The target was a type II toxin-antitoxin system RelE/ParE family toxin from Chloroflexota.

Target sequence: MYELRFLDAALDDLKRLDKGVARRVISRLDWLSVNFELLTPESLTGVLSDFYKFRVGDYRVIYQTLPEERIIIVHAIGHRRDIYRNG

Starting binder sequence: DDDGGLAIVSARIVGDELHVTIIFFDNNGDLQIIQKTLDASLSPEEHKRIVAAELSGLISPARIRAIIRKFSRALDPAIERARARAAAAQ

This is the structural model for those sequences.
Amino acid sequence: MYELRFLDAALDDLKRLDKGVARRVISRLDWLSVNFELLTPESLTGVLSDFYKFRVGDYRVIYQTLPEERIIIVHAIGHRRDIYRNG
Amino acid sequence: DDDGGLAIVSARIVGDELHVTIIFFDNNGDLQIIQKTLDASLSPEEHKRIVAAELSGLISPARIRAIIRKFSRALDPAIERARARAAAAQ
Repeated sequence: MYELRFLDAALDDLKRLDKGVARRVISRLDWLSVNFELLTPESLTGVLSDFYKFRVGDYRVIYQTLPEERIIIVHAIGHRRDIYRNG
Repeated sequence: DDDGGLAIVSARIVGDELHVTIIFFDNNGDLQIIQKTLDASLSPEEHKRIVAAELSGLISPARIRAIIRKFSRALDPAIERARARAAAAQ
């Protein structure tokens, strides 16, 4: 299984979510970490192809991986409308 | 999916420091994030006692035990990653 790590900005994103959304995001990320090796991650396009997105309802989690260490590094969490506008 | 065990626990050894992150929901349902730096040379039992103390009063004893089980499972890979990094840096 993979270990989840969060950039400080992603921790701040978590803190801004409604309680119900935060709980669902954490539950789905826990599932992702356990099952990551069985999945084909959804890459971002273009030059950002080293980044992946994970969908949680209307929310998205943007992350990278360190496959040799089996680590998922969460970079950002936000509503689908907001998370792509700068990136 | 079971509310009683929902938490994310990570453990990372950097030099002589053990960095622990715990993300969980307290008795009010509020998101809590604990980031603690411990002495990596302490025994696993000492590490567990310190982590349990941080959670005391925030969640039930049953939930503390569940998080301590996750913490115990994170320690072994954290040690192995630190050993692998030391070997690669030689």

All structures and binding outcomes here were predicted by computation, not measured.

The first candidate changed the starting binder's Ile8 to His and Arg81 to Gln, and the predicted outcome for target engagement was a large loss. Ile8, on the first strand, had packed against target Leu4 and Ile26. Histidine kept Leu4, hydrogen-bonded to its backbone and reached Phe6, but left Ile26. On the second helix, glutamine gave up Arg81's salt bridge to target Glu3 and its contacts with Glu69 and Ile71. Either edit could have been responsible.

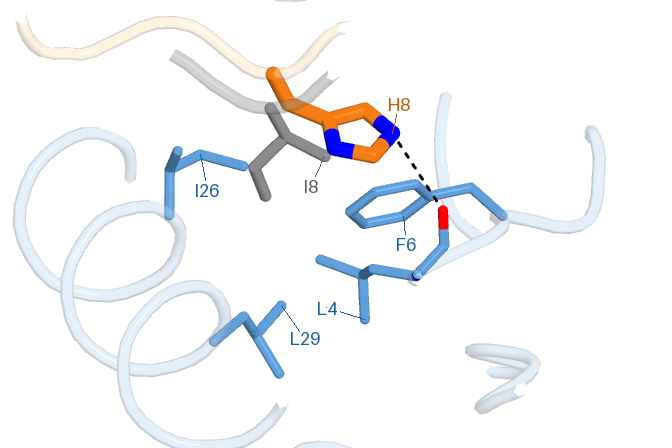
Ile8 to His near target Leu4, Phe6 and Ile26, with the old side chain gray, the new one orange and target residues blue. Throughout, dashed lines are the polar contacts of just the one model drawn; the text goes by what most predictions agree on, which may be fewer bonds.

The next candidate carried Gly29 to Pro and Asp30 to Phe; predicted binding was greatly diminished. These third-strand positions lay near target Lys19, with which binder Asp30 had formed a salt bridge. Phenylalanine, being uncharged, only grazed the lysine, and proline may also have strained the backbone.

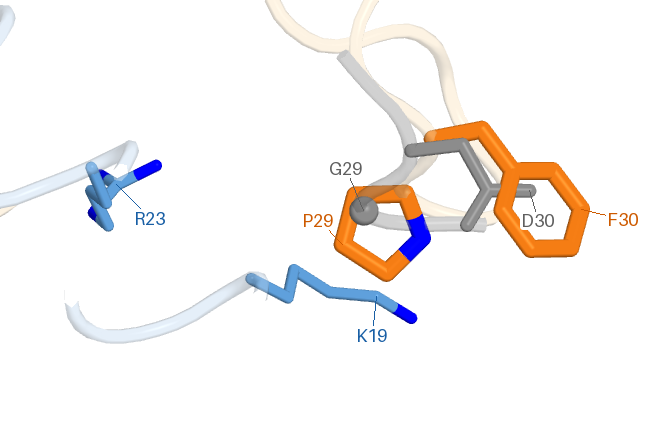
Gly29 to Pro and Asp30 to Phe beside target Lys19 and Arg23.

Relative to the baseline, still the starting design, Leu6 to Gln with Phe25 to Trp made the modelled interaction weaker. Binder Leu6, in a loop, had rested on target Ile26 and Ser27, whereas glutamine lay against target Asp30. On the second strand, tryptophan kept Phe25's contacts with target Ala22, Arg23 and Ile26. Lost hydrophobic cover of Ile26 was a plausible cost, though the larger ring could also have mattered.

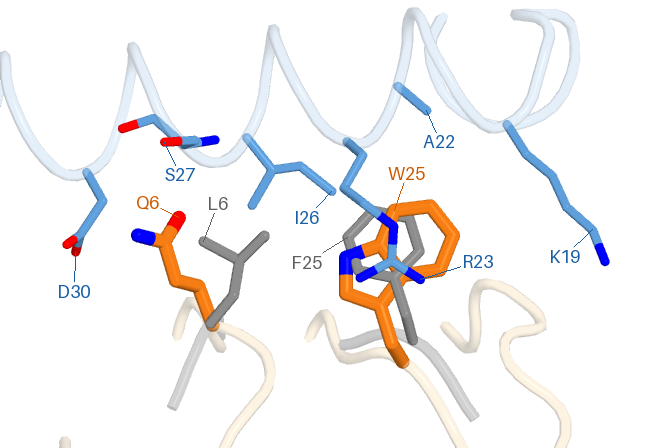
Leu6 to Gln and Phe25 to Trp near target Ala22, Arg23, Ile26, Ser27 and Asp30.

All told, the variant with Ile23 to Thr and Gln35 to Glu was predicted to bind about as well as the baseline. On the second strand, Ile23 had packed on target Phe6 and Ile26, which threonine only brushed. Third-strand Gln35 had scarcely reached target Leu11, and glutamate made no lasting contact. Threonine branches at its beta carbon, like isoleucine, which may have preserved the strand's shape. Neither edit was kept.

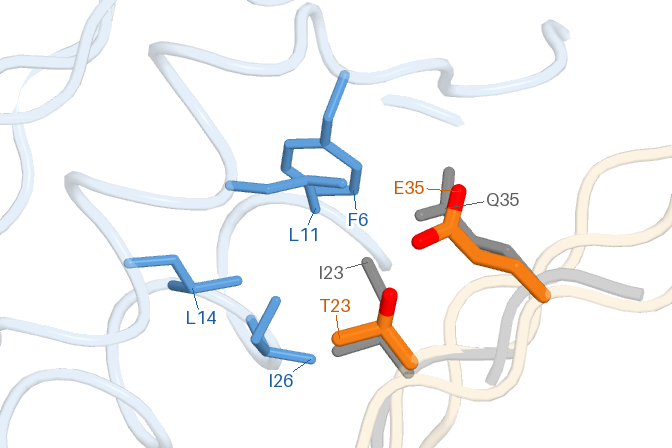
Ile23 to Thr and Gln35 to Glu with target Phe6, Leu11, Leu14 and Ile26.

Ile8 to Val together with Asp30 to Arg seemed to diminish predicted affinity sharply. Valine retained target Leu4 and Ile26 and added Phe6. Arginine, however, put a positive charge where the binder's aspartate had paired with target Lys19, and found no steady partner. The broken salt bridge was the likelier cause.

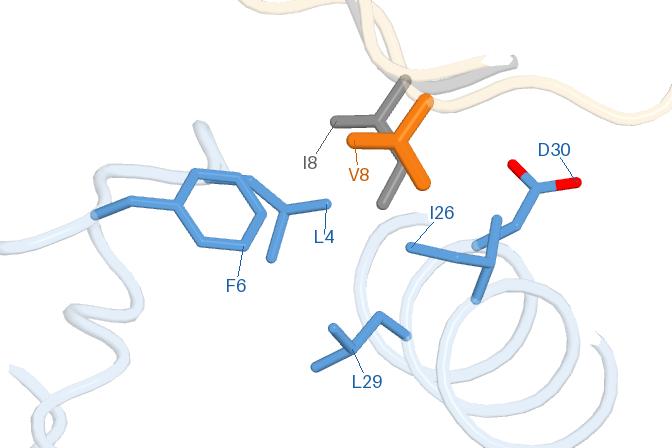
Ile8 to Val near target Leu4, Phe6 and Ile26.

Next came Asp1 to Ala and Phe25 to His, and computed affinity worsened greatly. Asp1, at the binder's tip, had only a marginal contact with target Ser27 to lose. Histidine at 25 kept target Arg23 but not Ala22 or Ile26, and binder Leu6 also slipped off Ile26. A smaller, more polar ring apparently suited this hydrophobic patch poorly.

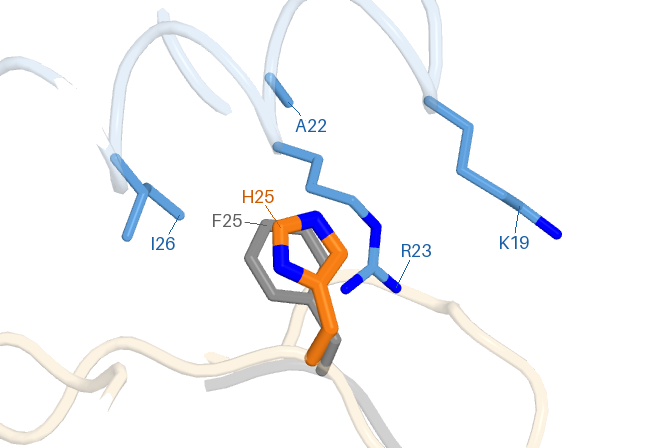
Phe25 to His facing target Ala22, Arg23 and Ile26.

For Leu6 to Phe with Ile8 to Ala, the predicted outcome was a large loss. Both original side chains had packed on target Ile26, and the edits enlarged one while cutting back the other. No reliable bound arrangement emerged, so contacts could not explain the result.

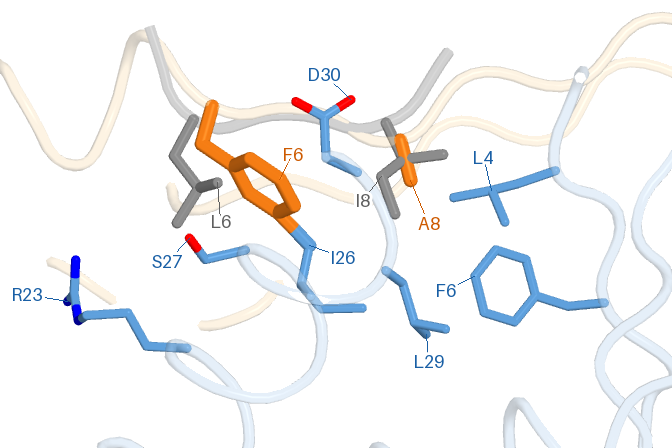
Leu6 to Phe and Ile8 to Ala near target Leu4, Ile26 and Ser27.

Another candidate combined Arg12 to Glu and Ala74 to Val; predicted binding was enhanced. First-strand Arg12 had placed its positive charge close to target Arg5. Glutamate kept the packing there and replaced the like-charge pairing with a salt bridge. On the second helix, valine reached target Glu3, where alanine had made no steady contact. The charge reversal offered the clearer explanation, although neither edit was tested alone. Both entered the baseline.

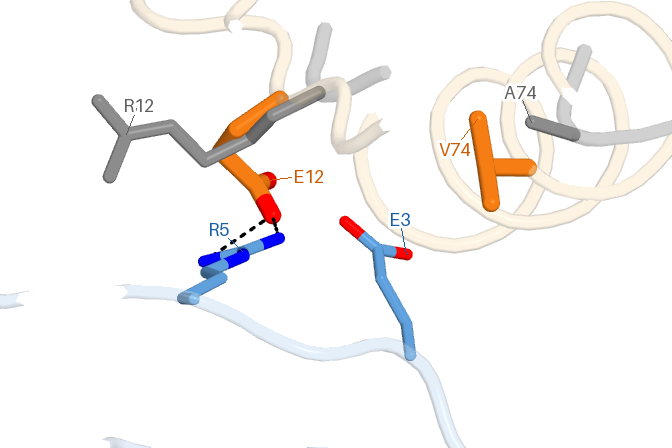
Arg12 to Glu and Ala74 to Val beside target Glu3 and Arg5.

Relative to this new baseline, Phe25 to Ser with Leu31 to Met made the modelled interaction much weaker. Serine lost target Ala22 and Ile26 and hardly reached Arg23. On the third strand, methionine kept Leu31's contact with target Leu14 and extended to Ala22 and Ile26, but a flexible chain apparently could not stand in for the missing ring.

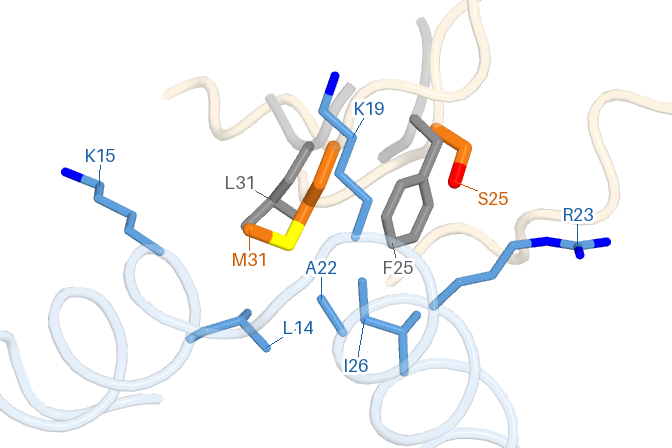
Phe25 to Ser and Leu31 to Met near target Leu14, Ala22, Arg23 and Ile26.

The variant with Leu31 to Phe and Val74 to Pro was predicted to bind far more weakly. Leu31 had rested on target Leu14 and Val74 on target Glu3, but the candidate could not be placed with confidence. Proline lacks the backbone amide hydrogen that a helix needs, so it may have disturbed the second helix; crowding by phenylalanine was also possible.

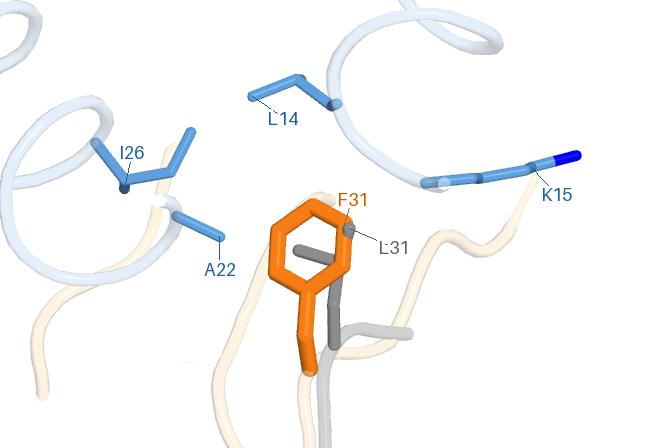
Leu31 to Phe near target Leu14, Lys15, Ala22 and Ile26.

Ile8 to Leu with Ala11 to Gly seemed to diminish predicted affinity. Leucine kept target Leu4, Ile26 and Asp30 and added Phe6, while glycine preserved Ala11's backbone hydrogen bonds to target Glu3 and Arg5. The contacts therefore did not explain the loss. Both replacements favor a strand less than the originals, so the first strand may have become less stable.

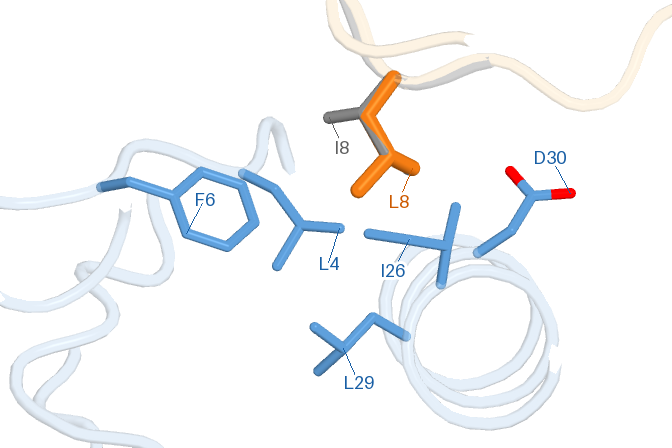
Ile8 to Leu among target Leu4, Phe6, Ile26 and Asp30.

With Ile23 to Ala and Asp30 to Pro, computed affinity worsened greatly. In this baseline, Ile23 touched target Phe6, Leu11, Leu14 and Ile26, and alanine held none of them. Proline removed the salt bridge to target Lys19. Hydrophobic packing and a charge pair vanished together, so their costs could not be separated.

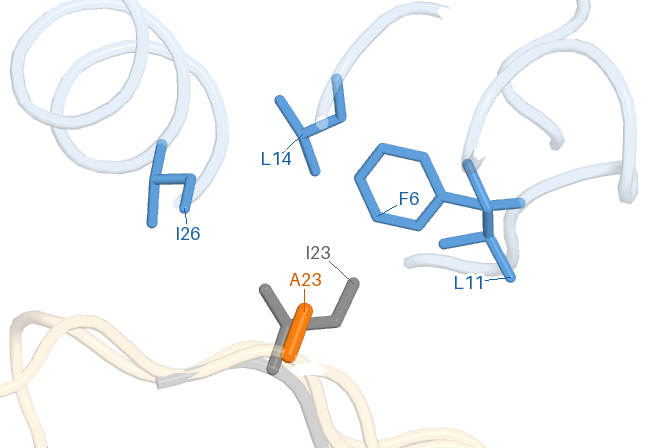
Ile23 to Ala facing target Phe6, Leu11, Leu14 and Ile26.

The predicted outcome of Ile8 to Gln with Phe25 to Ile was a loss. Glutamine kept target Leu4 and hydrogen-bonded to target Asp30, but left Ile26. Isoleucine at 25 held only target Arg23, and binder Leu6 lost Ile26 too. The new polar bond apparently did not repay the lost packing around that hydrophobic side chain.

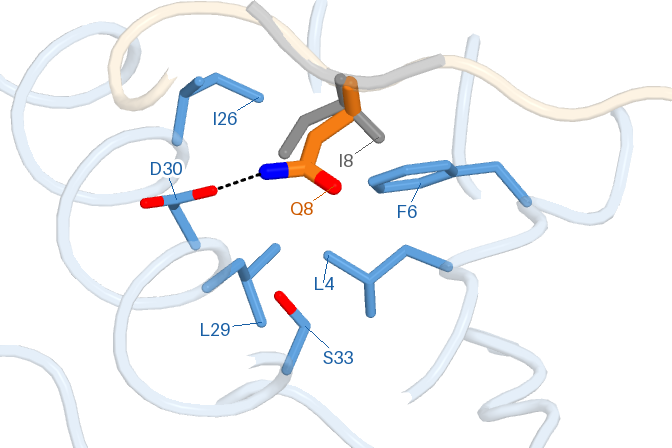
Ile8 to Gln near target Leu4, Ile26 and Asp30.

A further candidate carried Ile23 to Leu and Gly29 to Trp; predicted binding was diminished. Leucine kept target Phe6 and Leu11 but lost Leu14 and Ile26. Tryptophan lay against target Arg23, whereas glycine had only skimmed Lys19. Leucine's different branching may have fitted less well, or the backbone at 29 may have needed glycine's flexibility.

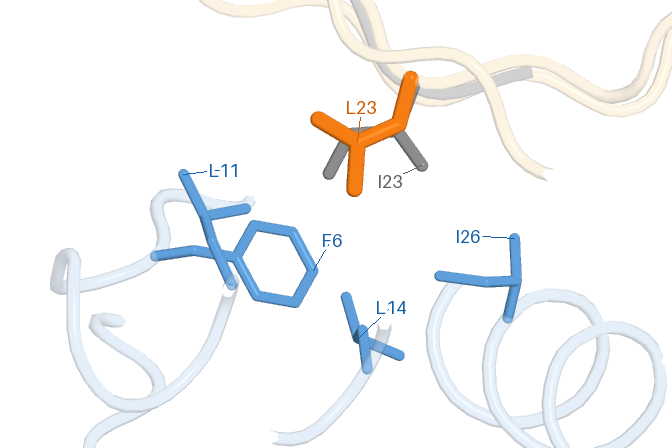
Ile23 to Leu with target Phe6, Leu11, Leu14 and Ile26.

Relative to the baseline, Ile23 to Val with Leu58 to Tyr made the modelled interaction stronger. Valine retained target Phe6 and Ile26 while releasing Leu11 and Leu14, and binder Ser10 gained contact with target Arg5. Position 58, on the first helix, made no steady target contact before or after. The contacts did not clearly explain the gain, which may have come from a better-settled binder fold. Both edits were carried forward.

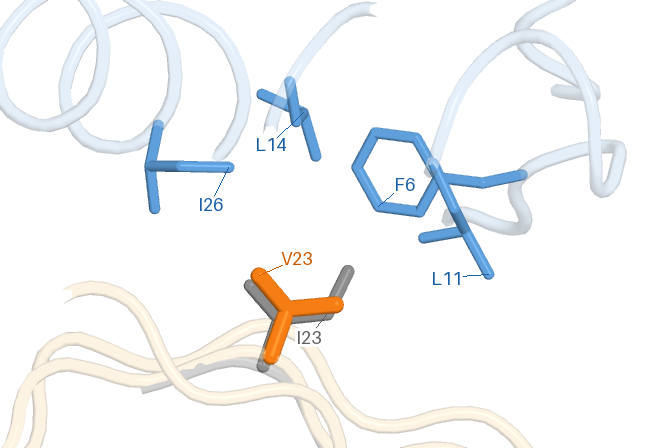
Ile23 to Val with target Phe6, Leu11, Leu14 and Ile26.

All told, the variant with Phe25 to Trp and Asp30 to Tyr was predicted to bind much more weakly than the updated baseline. Tryptophan again kept target Ala22, Arg23 and Ile26. Tyrosine lost the salt bridge to target Lys19, and binder Asn28 lost its backbone hydrogen bond to that residue. Binder Val23 also left Ile26. As with the earlier edits at 30, the missing negative charge was a likely cost.

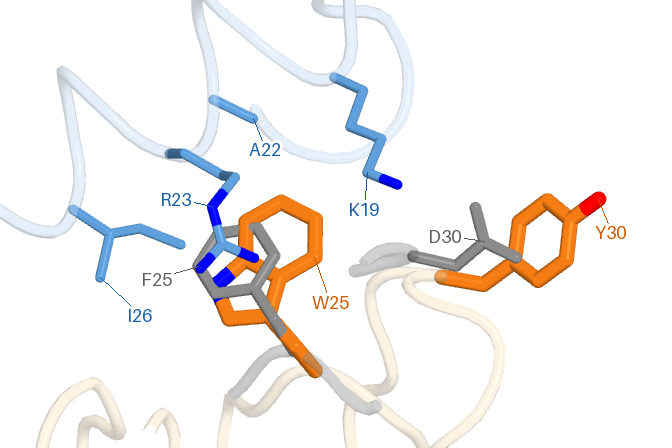
Phe25 to Trp and Asp30 to Tyr near target Lys19, Ala22, Arg23 and Ile26.

Ile8 to Val with Arg73 to Gln seemed to diminish predicted affinity. Valine kept target Leu4, Phe6 and Ile26, but both it and binder Leu6 lost contact with target Asp30, and Asn28's bond to target Lys19 disappeared. Position 73, on the second helix, only grazed target Met1 either way. Valine may have been a little short for this site.

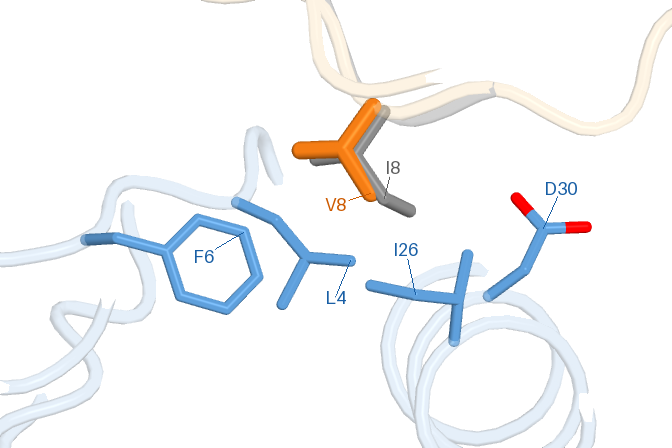
Ile8 to Val near target Leu4, Phe6, Ile26 and Asp30.

The best design overall carried Arg12 to Glu, Ile23 to Val, Leu58 to Tyr and Ala74 to Val. It was predicted to bind better than the start, with a confidently modelled interface.

Final binder sequence: DDDGGLAIVSAEIVGDELHVTIVFFDNNGDLQIIQKTLDASLSPEEHKRIVAAELSGYISPARIRAIIRKFSRVLDPAIERARARAAAAQ

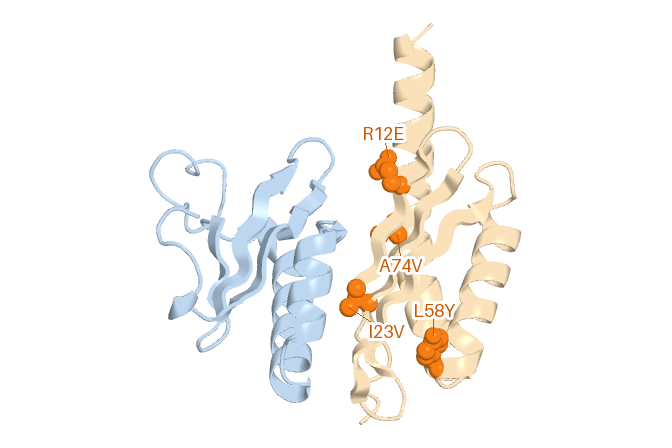
The final complex, with the target pale blue, the binder pale orange and the changed side chains as orange spheres.

The predictions favored hydrophobic cover of target Ile26 and its neighbors by binder Leu6, Ile8, Val23 and Phe25, with Leu31 and Ile33 against target Leu11, Leu14 and Lys15. Position 8 did best as isoleucine and position 25 as phenylalanine. Position 23 accepted the beta-branched isoleucine, valine and threonine. Since edits always came in pairs, these preferences remained inferences.

Around that core, the models favored complementary charges: binder Asp30 against target Lys19, Glu12 against target Arg5, and Arg81 against target Glu3, where Val74 also packed. Binder Ala11 joined the target's strand through backbone hydrogen bonds. The predictions argued against replacing binder Asp30, putting small or polar residues at 8 or 25, facing target Arg5 with a positive charge at 12, and introducing proline into the third strand or second helix.